User: The target is NAD kinase (nadK) from Syntrophomonas wolfei subsp. wolfei: MKIILVNNRFKENTEKKAQEIAGQLSALNVEVIIDNGLDEPYAGTVDFIMVLGGDGTMLRAARRYGQRAIPVLGVNMGTVGFLSNIEINELAEYLPLILREEYSLEARMMLEVAVFQQQSLLTRVFCLNELLLRSNSPRMLSFALEISGQKLEPYRGDGLIVSTTTGSTAYSLSAGGPIADPQLDAFIVTPVASHIINKRPLVVSPEREISLHLLEEREAIIGIDGQIKMDFGAENRVLIKRAPHPLLMVNLKAKPFFTSIDRSLQRQ

The starting binder is an antibody Fv, numbered sequentially along each chain: VH: EVQLVQSGAEVKKPGASVKVSCKASGYTFTNYWIHWVRQAPGQGLEWIGGINPSGGYTTYRRKFQGRVTMTADTSTSTVYMELSSLRSEDTAVYYCTRDYEGTYLVSPDYWGQGTLVTVSS VL: DVQVTQSPSSLSASVGDRVTITCRSSQSLADSYGDTFLSWYLHKPGKAPQLLIYGISNRFSGVPDRFSGSGSGTDFTLTISSLQPEDFATYYCLQGTHLPYTFGQGTKVEIK

Predicted starting complex, target first:
């Protein structure tokens, strides 16, 4: 069995723990590739991905490996989030089930985000939670939203969030969007500080294409999962679609989403 | 093994343009961003901007917006930084460096040798 | 722009001395997930900058154990436990969390 162990080297004191876990796996004849997030994703064939960290580490792992249809397990190393399944101190208990492949998979929809300058594709990224369009100045944005070619009335405000259902408990929630069951596939479109009173959050079919562009020259930023930031101007446009593959999250320990919502949100 | 090799020193007059190259080898060119950093004489390091070679997406520090253009040639694994309307304060050593995490400067690990650009009348 | 201020701006030291350099930012360098993109570089005249520390405290490959980093939020420290002849250089911290990315002004470590 060959696994990738995704480590987060952007927090203190993570190296020693990752090496300890790699040693435990190697002692069970598991071939381990450690990914510290500093270099290219491992390109070879693997059976399983184990993510050591909280939601931020899972988001990075999803961007790196999420389109490869490999089972991904979130192992929490501190603060409980929405994307971990087991705690680090439970890993030894669950290792036999991992090795025997005795677990279920939960598919989580991802976004495919393409940024253009005029007609030219500049970059394509995948994300698990959300795309944020926001102002990068004291002035509000005026921007257009199109859903499968259908132009909505112009937006005015600080910006807009397009999230997955998984992302419904992230920035979308703080901006007034609904909590959504992560087992649903949908876009959630949430205005940020809208100046237009009737602009409410929208829940949109995952089969739709979502397009955003500015209606005036303004300094704006596109944010991806709160971790990638890109300048966005009047000559740019972003296209958002459902990604070709969902993130395949491993489920070893029952983690009831609805009964845990209040606890998880209180810790924010 | 990973190498970033920059073009040679340049002497320019005020108002001219300069184009510095950065040739990458020893890794998959399109998987890493290239960032440019400069150091004027007696000054610290200053980030100028970065480019994603895969699609040519760029981000520039505001003070350089309108004067800097970064391009990438994937067939030669080379990034170019062009700075126009040169002033005497643009005299500096210009470095390229790579970073995997896109627009972030997470851990720029490998740097070019530097290119001295001198702007004098 | 996030301001990043190093202290001291320069210092004189002898081989074997313990050296401490601080880096202070005008706002937290932790993102909403607690990830911090604060790195330290060594820079000698005529040479490229060399990465020493990334993610606050992680030594880059091949960096000697005498270099260590610590800190959180807005306050960060690079420590050289026993200064060696090759360590006389200018040191920079870099914040890579917030656009535009900014370096500290540098700390020149000179031989006494």
């Amino acid at each position: 069995m060959k696994i990738i162990l995704v480590n987060n080297r952007f927090k203190e004191n993570t190296e020693k723990k990752a090496q300890e876990i790699a040693g435990q796996l190697s002692a069970l004849n598991v071939e381990v590739i450690i990914d510290n997030g500093l270099d290219e994703p491992y390109a070879g064939t693997v059976d399983f991905i184990m993510v050591l960290g909280g939601d931020g580490t899972m988001l990075r792992a999803a961007r790196r490996y999420g389109q490869r249809a490999i089972p991904v397990l979130g192992v929490n190393m501190g603060t409980v989030g929405f994307l971990s399944n087991i705690e680090i101190n439970e890993l030894a208990e669950y290792l036999p089930l991992i090795l025997r492949e005795e677990y279920s998979l939960e598919a989580r929809m991802m976004l495919e985000v393409a940024v253009f300058q005029q007609q030219s594709l500049l970059t394509r990224v995948f994300c698990l939670n959300e795309l944020l369009l926001r102002s990068n100045s004291p002035r509000m944005l005026s921007f257009a939203l199109e859903i499968s070619g259908q132009k909505l009335e112009p937006y005015r405000g600080d910006g807009l969030i397009v999230s997955t259902t998984t992302g419904s408990t992230a920035y979308s929630l703080s901006a007034g969007g609904p909590i959504a069951d992560p087992q649903l596939d949908a876009f959630i479109v949430t205005p940020v500080a809208s100046h237009i009173i009737n602009k409410r959050p929208l829940v949109v079919s995952p089969e739709r294409e979502i397009s955003l562009h500015l209606l005036e020259e303004r300094e704006a930023i596109i944010g991806i999962d709160g971790q990638i930031k890109m300048d966005f101007g009047a000559e740019n446009r972003v296209l958002i679609k459902r990604a070709p593959h969902p993130l395949l999250m491993v489920n070893l320990k029952a983690k009831p989403f609805f009964t845990s919502i209040d606890r998880s949100l209180q810790r924010q | 093994e990973v190498q970033l090799v920059q073009s040679g020193a340049e002497v320019k007059k005020p108002g001219a343009s300069v184009k510095v190259s950065c040739k990458a080898s020893g890794y998959t060119f399109t998987n890493y961003w290239i960032h440019w950093v400069r150091q004027a004489p007696g000054q610290g390091l200053e980030w100028i901007g970065g480019i994603n070679p895969s699609g040519g997406y760029t981000t520039y520090r505001r003070k350089f917006q309108g004067r800097v253009t970064m391009t990438a040639d994937t067939s030669t694994s080379t990034v170019y930084m062009e700075l126009s309307s040169l002033r005497s304060e643009d005299t500096a050593v210009y470095y390229c460096t790579r970073d995997y995490e896109g627009t972030y400067l997470v851990s720029p690990d490998y740097w070019g040798q530097g290119t001295l650009v001198t702007v004098s009348s | 722009d996030v301001q990043v201020t190093q202290s001291p701006s320069s210092l004189s030291a002898s081989v074997g001395d313990r050296v401490t350099i601080t880096c202070r930012s005008s706002q937290s360098l932790a993102d909403s997930y607690g990830d911090t993109f604060l790195s330290w570089y060594l820079h000698k005249p005529g040479k490229a900058p060399q990465l020493l520390i990334y993610g606050i405290s992680n030594r880059f490959s091949g960096v000697p154990d005498r270099f260590s980093g610590s800190g959180s939020g807005t306050d960060f420290t690079l420590t050289i436990s026993s200064l060696q002849p090759e360590d006389f250089a200018t040191y920079y911290c870099l914040q890579g969390t917030h656009l535009p990315y900014t370096f500290g002004q540098g700390t020149k470590v000179e031989i006494k």

What is the site like?

Advisor: It mixes charged and hydrophobic patches, mainly across target N8 to E12, N36 to P41, D55 to R64 and D225 to D231. All structures and binding outcomes here are computed predictions, not measurements.

User: If the variant with heavy-chain Y100F + light-chain L99Q were made, would it lose grip on the target?

Advisor: Yes, its predicted grip loosens. Phenylalanine keeps the tyrosine's packing against target L38 to P41 and adds R64, while the glutamine grazes target K229, where leucine has no lasting contact. Tyrosine's hydroxyl may suit this acidic loop, but the contacts don't explain the loss.

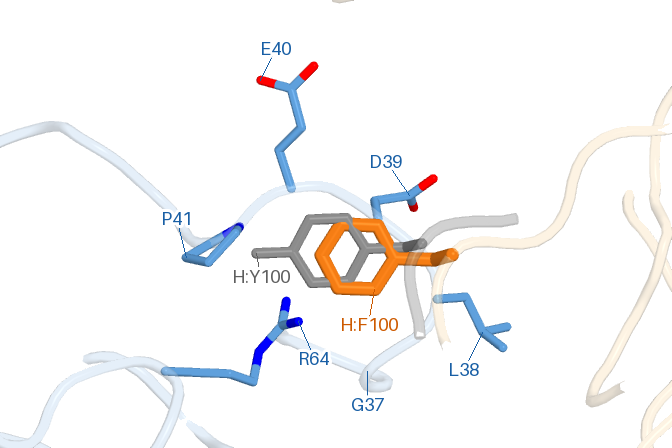
Heavy-chain Y100F, old side chain gray and new orange, with target G37 to P41 and R64 in blue. Only one of the repeated predictions is pictured each time, with dashes for its possible hydrogen bonds; the text counts only contacts that most of the models share.

User: Up, down, or flat: binding after light-chain G55A+L99Q?

Advisor: Probably down, in the prediction. Glycine only brushes target R9 and F10, whereas alanine rests against F10; the glutamine makes no stable contact. Light-chain S57 gains target E12, but light-chain N58 loses packing and a hydrogen bond with target R9, so the added methyl may shift the loop.

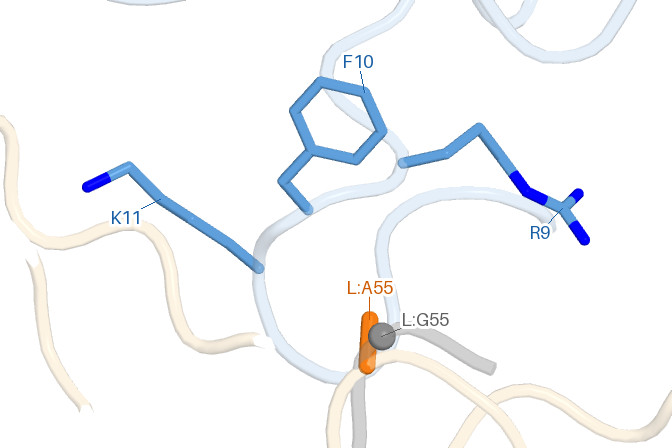
Light-chain G55A beside target R9, F10 and K11.

User: Might heavy-chain T28R + light-chain L99Q be expected to bind more poorly?

Advisor: Yes, poorer binding is expected. Threonine hydrogen-bonds to target E40, but arginine hardly meets it despite the opposite charge, perhaps because it is too long. The glutamine again stays off the target.

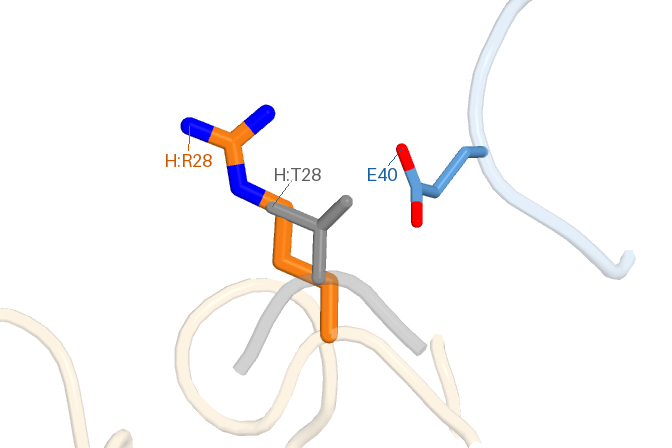
Heavy-chain T28R near target E40.

User: Would you keep heavy-chain V106G + light-chain L99Q or drop it?

Advisor: Keep it; predicted binding improves slightly, making this the running best. Glycine gives up most of valine's contact with target F10, and the glutamine has no partner. Heavy-chain Y104 gains a hydrogen bond to the target G226 backbone, but that also appears in the previous, losing step, so the cause is unclear.

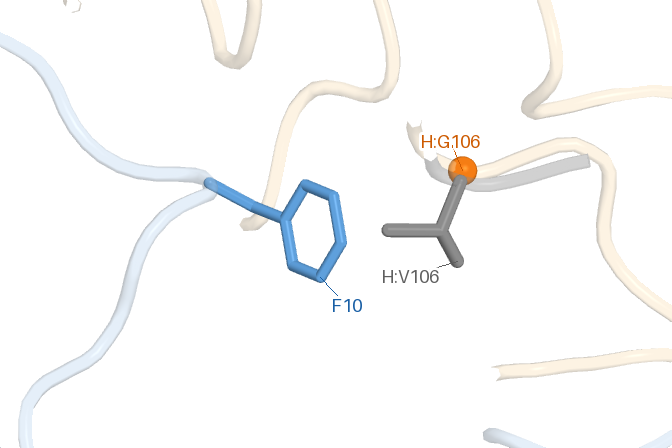
Heavy-chain V106G beside target F10.

User: What's heavy-chain G106V + light-chain D35E likely to do to binding?

Advisor: Likely diminish it greatly; no reliable pose is predicted. Light-chain D35 hydrogen-bonds to target N8, lies against F10 and forms salt bridges with K11 and R60. Since the starting design accommodates the valine, suspicion falls on glutamate, whose extra methylene may spoil that network.

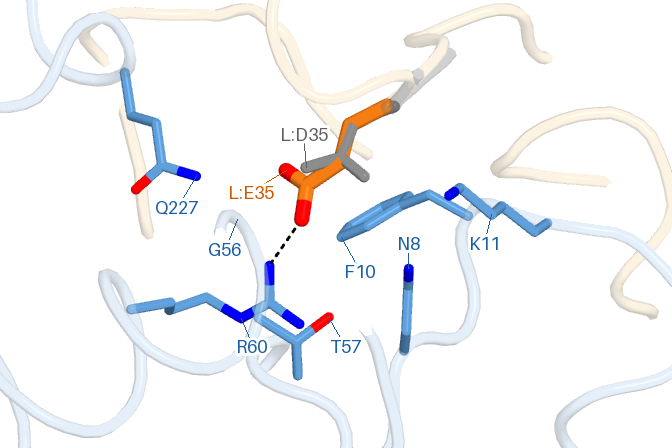
Light-chain D35E among target N8, F10, K11 and R60.

User: Would a heavy-chain T59K+G106V variant lose grip?

Advisor: No, its modelled grip tightens, and it becomes the running best, retaining light-chain L99Q. Threonine only skims target D231, whereas lysine lies against it and forms a salt bridge. Valine regains its packing with target F10. The charge pair is a plausible cause, though this step doesn't separate the mutations.

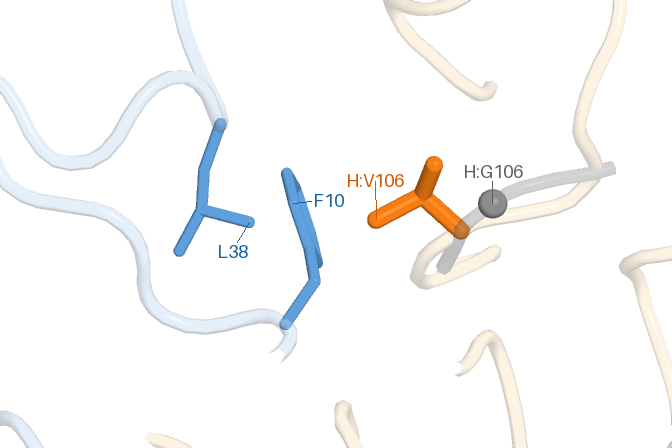
Heavy-chain G106V with target F10 and L38.

User: Up, down, or flat after heavy-chain K59T+T103I?

Advisor: Far down, as computed. The salt bridge to target D231 becomes a hydrogen bond. Heavy-chain T103 hydrogen-bonds to the backbone of target Q227 and K229, while isoleucine merely lies against K229 and M230. Either loss of polar contact could matter.

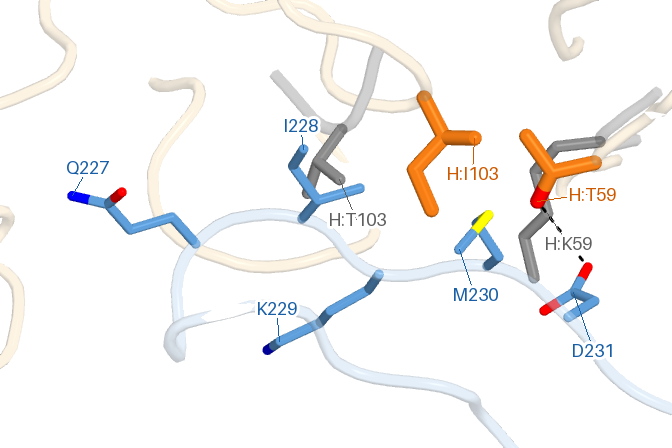
Heavy-chain K59T+T103I along target Q227 to D231.

User: Might heavy-chain K59T + light-chain T97D bind more poorly?

Advisor: Yes, much poorer binding is expected. A hydrogen bond again replaces the salt bridge to target D231, and heavy-chain T103 trades packing with target Q227 and I228 for M230. Neither residue at light-chain 97 holds the target, so any effect there is presumably indirect.

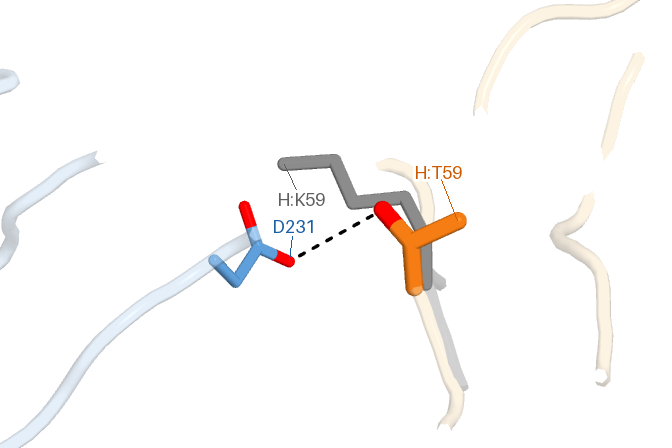
Heavy-chain K59T beside target D231.

User: Keep or drop heavy-chain K59T + light-chain H98D?

Advisor: Drop it; predicted binding suffers. Threonine scarcely reaches target D231, and light-chain 98 has no lasting contact before or after. The missing lysine is the common thread in these losses, though it never changes alone.

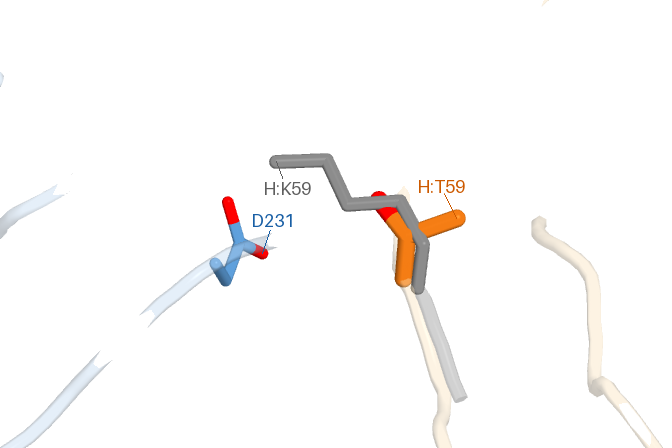
Heavy-chain K59T with target D231.

User: What's heavy-chain V106Y likely to do?

Advisor: Likely diminish binding, by the prediction. Tyrosine keeps valine's contact with target F10, adds R9 and hydrogen-bonds to the Q227 backbone. However, heavy-chain R62 loses its salt bridge to target E219, and packing with target L38 and E40 thins. Accommodating the new contacts may cost more than they return.

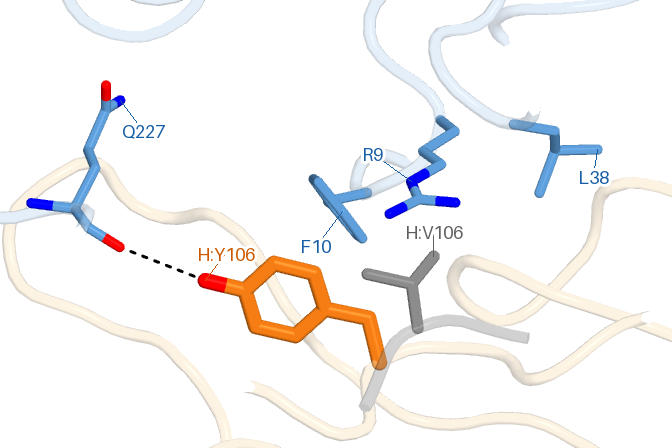
Heavy-chain V106Y among target R9, F10, L38 and Q227.

User: If heavy-chain V106F + light-chain S32D were made, would the binder lose grip?

Advisor: No, its predicted grip tightens, and both mutations join the running best. Valine's packing with target F10 and serine's faint touch on G226 disappear, and neither replacement holds the target. Instead, heavy-chain L105 settles against target F10, while heavy-chain Y104 hydrogen-bonds to target Q227 and meets I228. The benefit may come from a reshaped heavy-chain CDR3 loop, with neither mutation singled out.

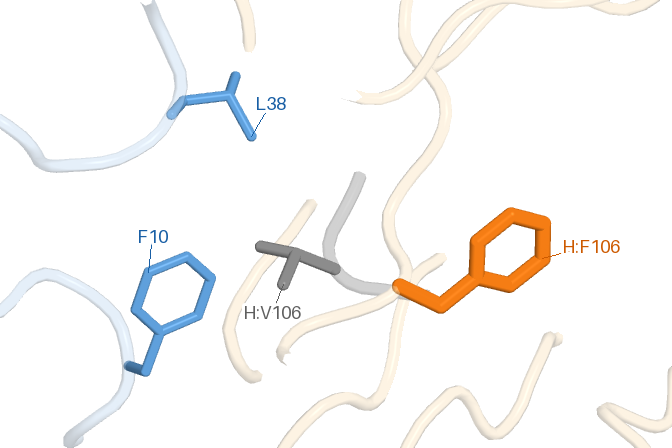
Heavy-chain V106F with target F10 and L38.

User: Up, down, or flat: heavy-chain K59R+F106V + light-chain D32S?

Advisor: Sharply down in the prediction. The reversions restore the old contacts with target F10 and G226, and heavy-chain Y104 loses its hydrogen bond to target Q227. Arginine keeps the salt bridge to target D231 and adds contact with K229, yet evidently doesn't make up for undoing the previous step.

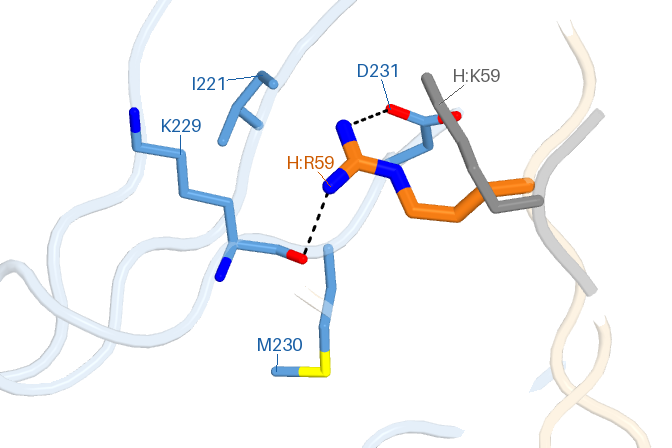
Heavy-chain K59R near target I221, K229, M230 and D231.

User: Might heavy-chain K59T+G102D be expected to bind more poorly?

Advisor: Yes, weaker binding is expected. Threonine leaves only a glancing contact with target D231, and the aspartate, like the glycine, has no steady partner. Heavy-chain E101 gains a salt bridge to target R64, apparently too little to compensate.

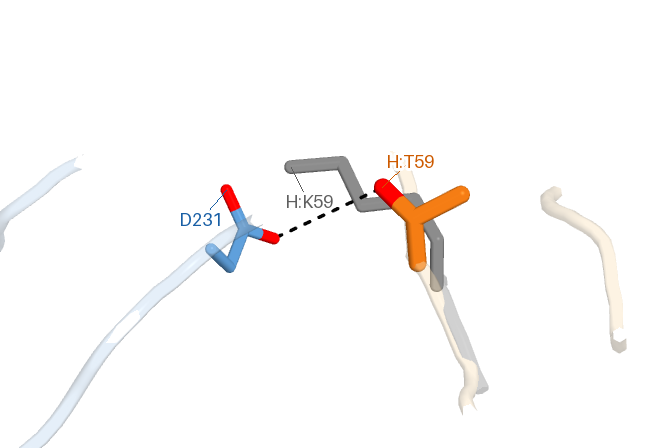
Heavy-chain K59T near target D231.

User: Would you keep heavy-chain L105F or drop it?

Advisor: Keep it; computed binding improves, so it becomes the running best. Like leucine, phenylalanine lies against target F10 and R60, and its flat ring plausibly suits both an aromatic neighbour and arginine's planar cation. Heavy-chain T103 also gains a backbone-to-backbone hydrogen bond with target K229 and packing with M230, while heavy-chain Y104 reaches target R60.

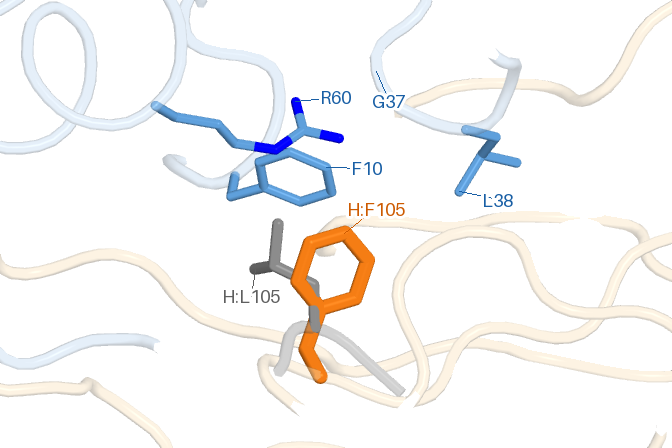
Heavy-chain L105F among target F10, G37, L38 and R60.

User: What's heavy-chain T103W+Y104N likely to do to binding?

Advisor: Likely diminish it severely, as modelled. Tryptophan spreads over target T123, I228 and M230 but loses threonine's backbone bond with K229. Asparagine still meets target Q227 and I228, without tyrosine's packing against R60. Heavy-chain E101 and F105 also lose target R60, and heavy-chain K59 its salt bridge, suggesting a wider disturbance that either mutation could cause.

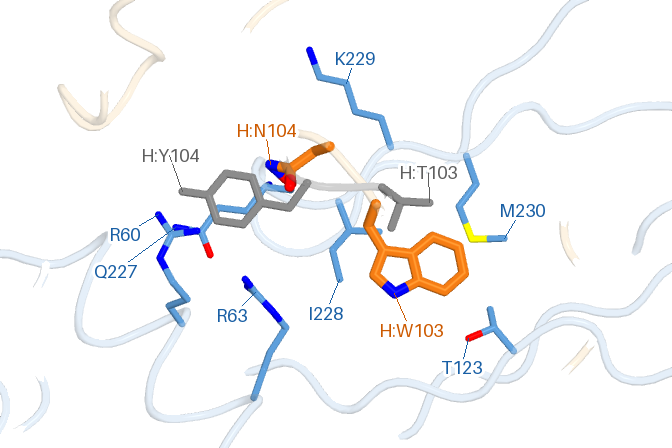
Heavy-chain T103W+Y104N with target R60, T123 and Q227 to M230.

User: Which design is best overall?

Advisor: The one with heavy-chain T59K+L105F+V106F and light-chain S32D+L99Q. It has a confidently modelled interface and is predicted to bind far better than the start. Its sequence is: VH: EVQLVQSGAEVKKPGASVKVSCKASGYTFTNYWIHWVRQAPGQGLEWIGGINPSGGYTKYRRKFQGRVTMTADTSTSTVYMELSSLRSEDTAVYYCTRDYEGTYFFSPDYWGQGTLVTVSS VL: DVQVTQSPSSLSASVGDRVTITCRSSQSLADDYGDTFLSWYLHKPGKAPQLLIYGISNRFSGVPDRFSGSGSGTDFTLTISSLQPEDFATYYCLQGTHQPYTFGQGTKVEIK

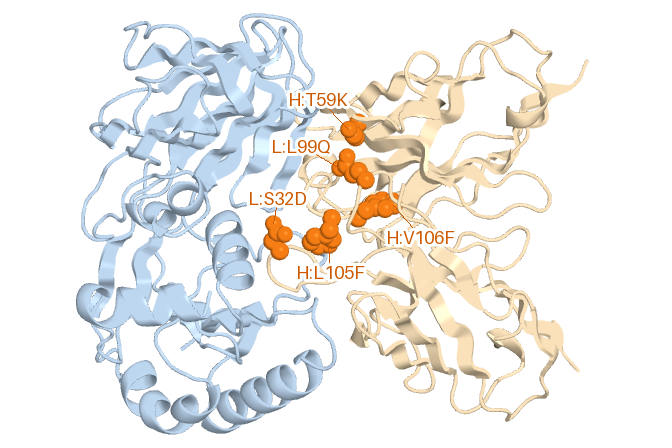
The whole final complex, target pale blue and binder pale orange, with side chains that differ from the start as orange spheres.

User: What does this target want from a binder?

Advisor: The predictions favor lysine at heavy-chain 59, facing target D231, and phenylalanine at heavy-chain 105, against target F10 and R60; only the latter is tested alone. They also appear to favor small, polar heavy-chain T103 along the target strand at K229, tyrosine at heavy-chain 104 across target R60, Q227 and I228, and tyrosine at heavy-chain 100 on the acidic loop.

Light-chain D35 supplies a short acidic side chain for target N8 and K11, while aromatic light-chain Y33, F37 and Y54, never varied, cover the surrounding surface. Heavy-chain F106 and light-chain D32 are favored as a pair, apparently indirectly, and light-chain Q99 has no demonstrated benefit of its own.

The predictions argue against tyrosine at heavy-chain 106 and, less certainly because the mutations come in combination, against lengthening light-chain D35, enlarging heavy-chain T28 or T103, or removing the ring of heavy-chain Y104. Extra contacts at one position are a poor guide when established ones are lost elsewhere.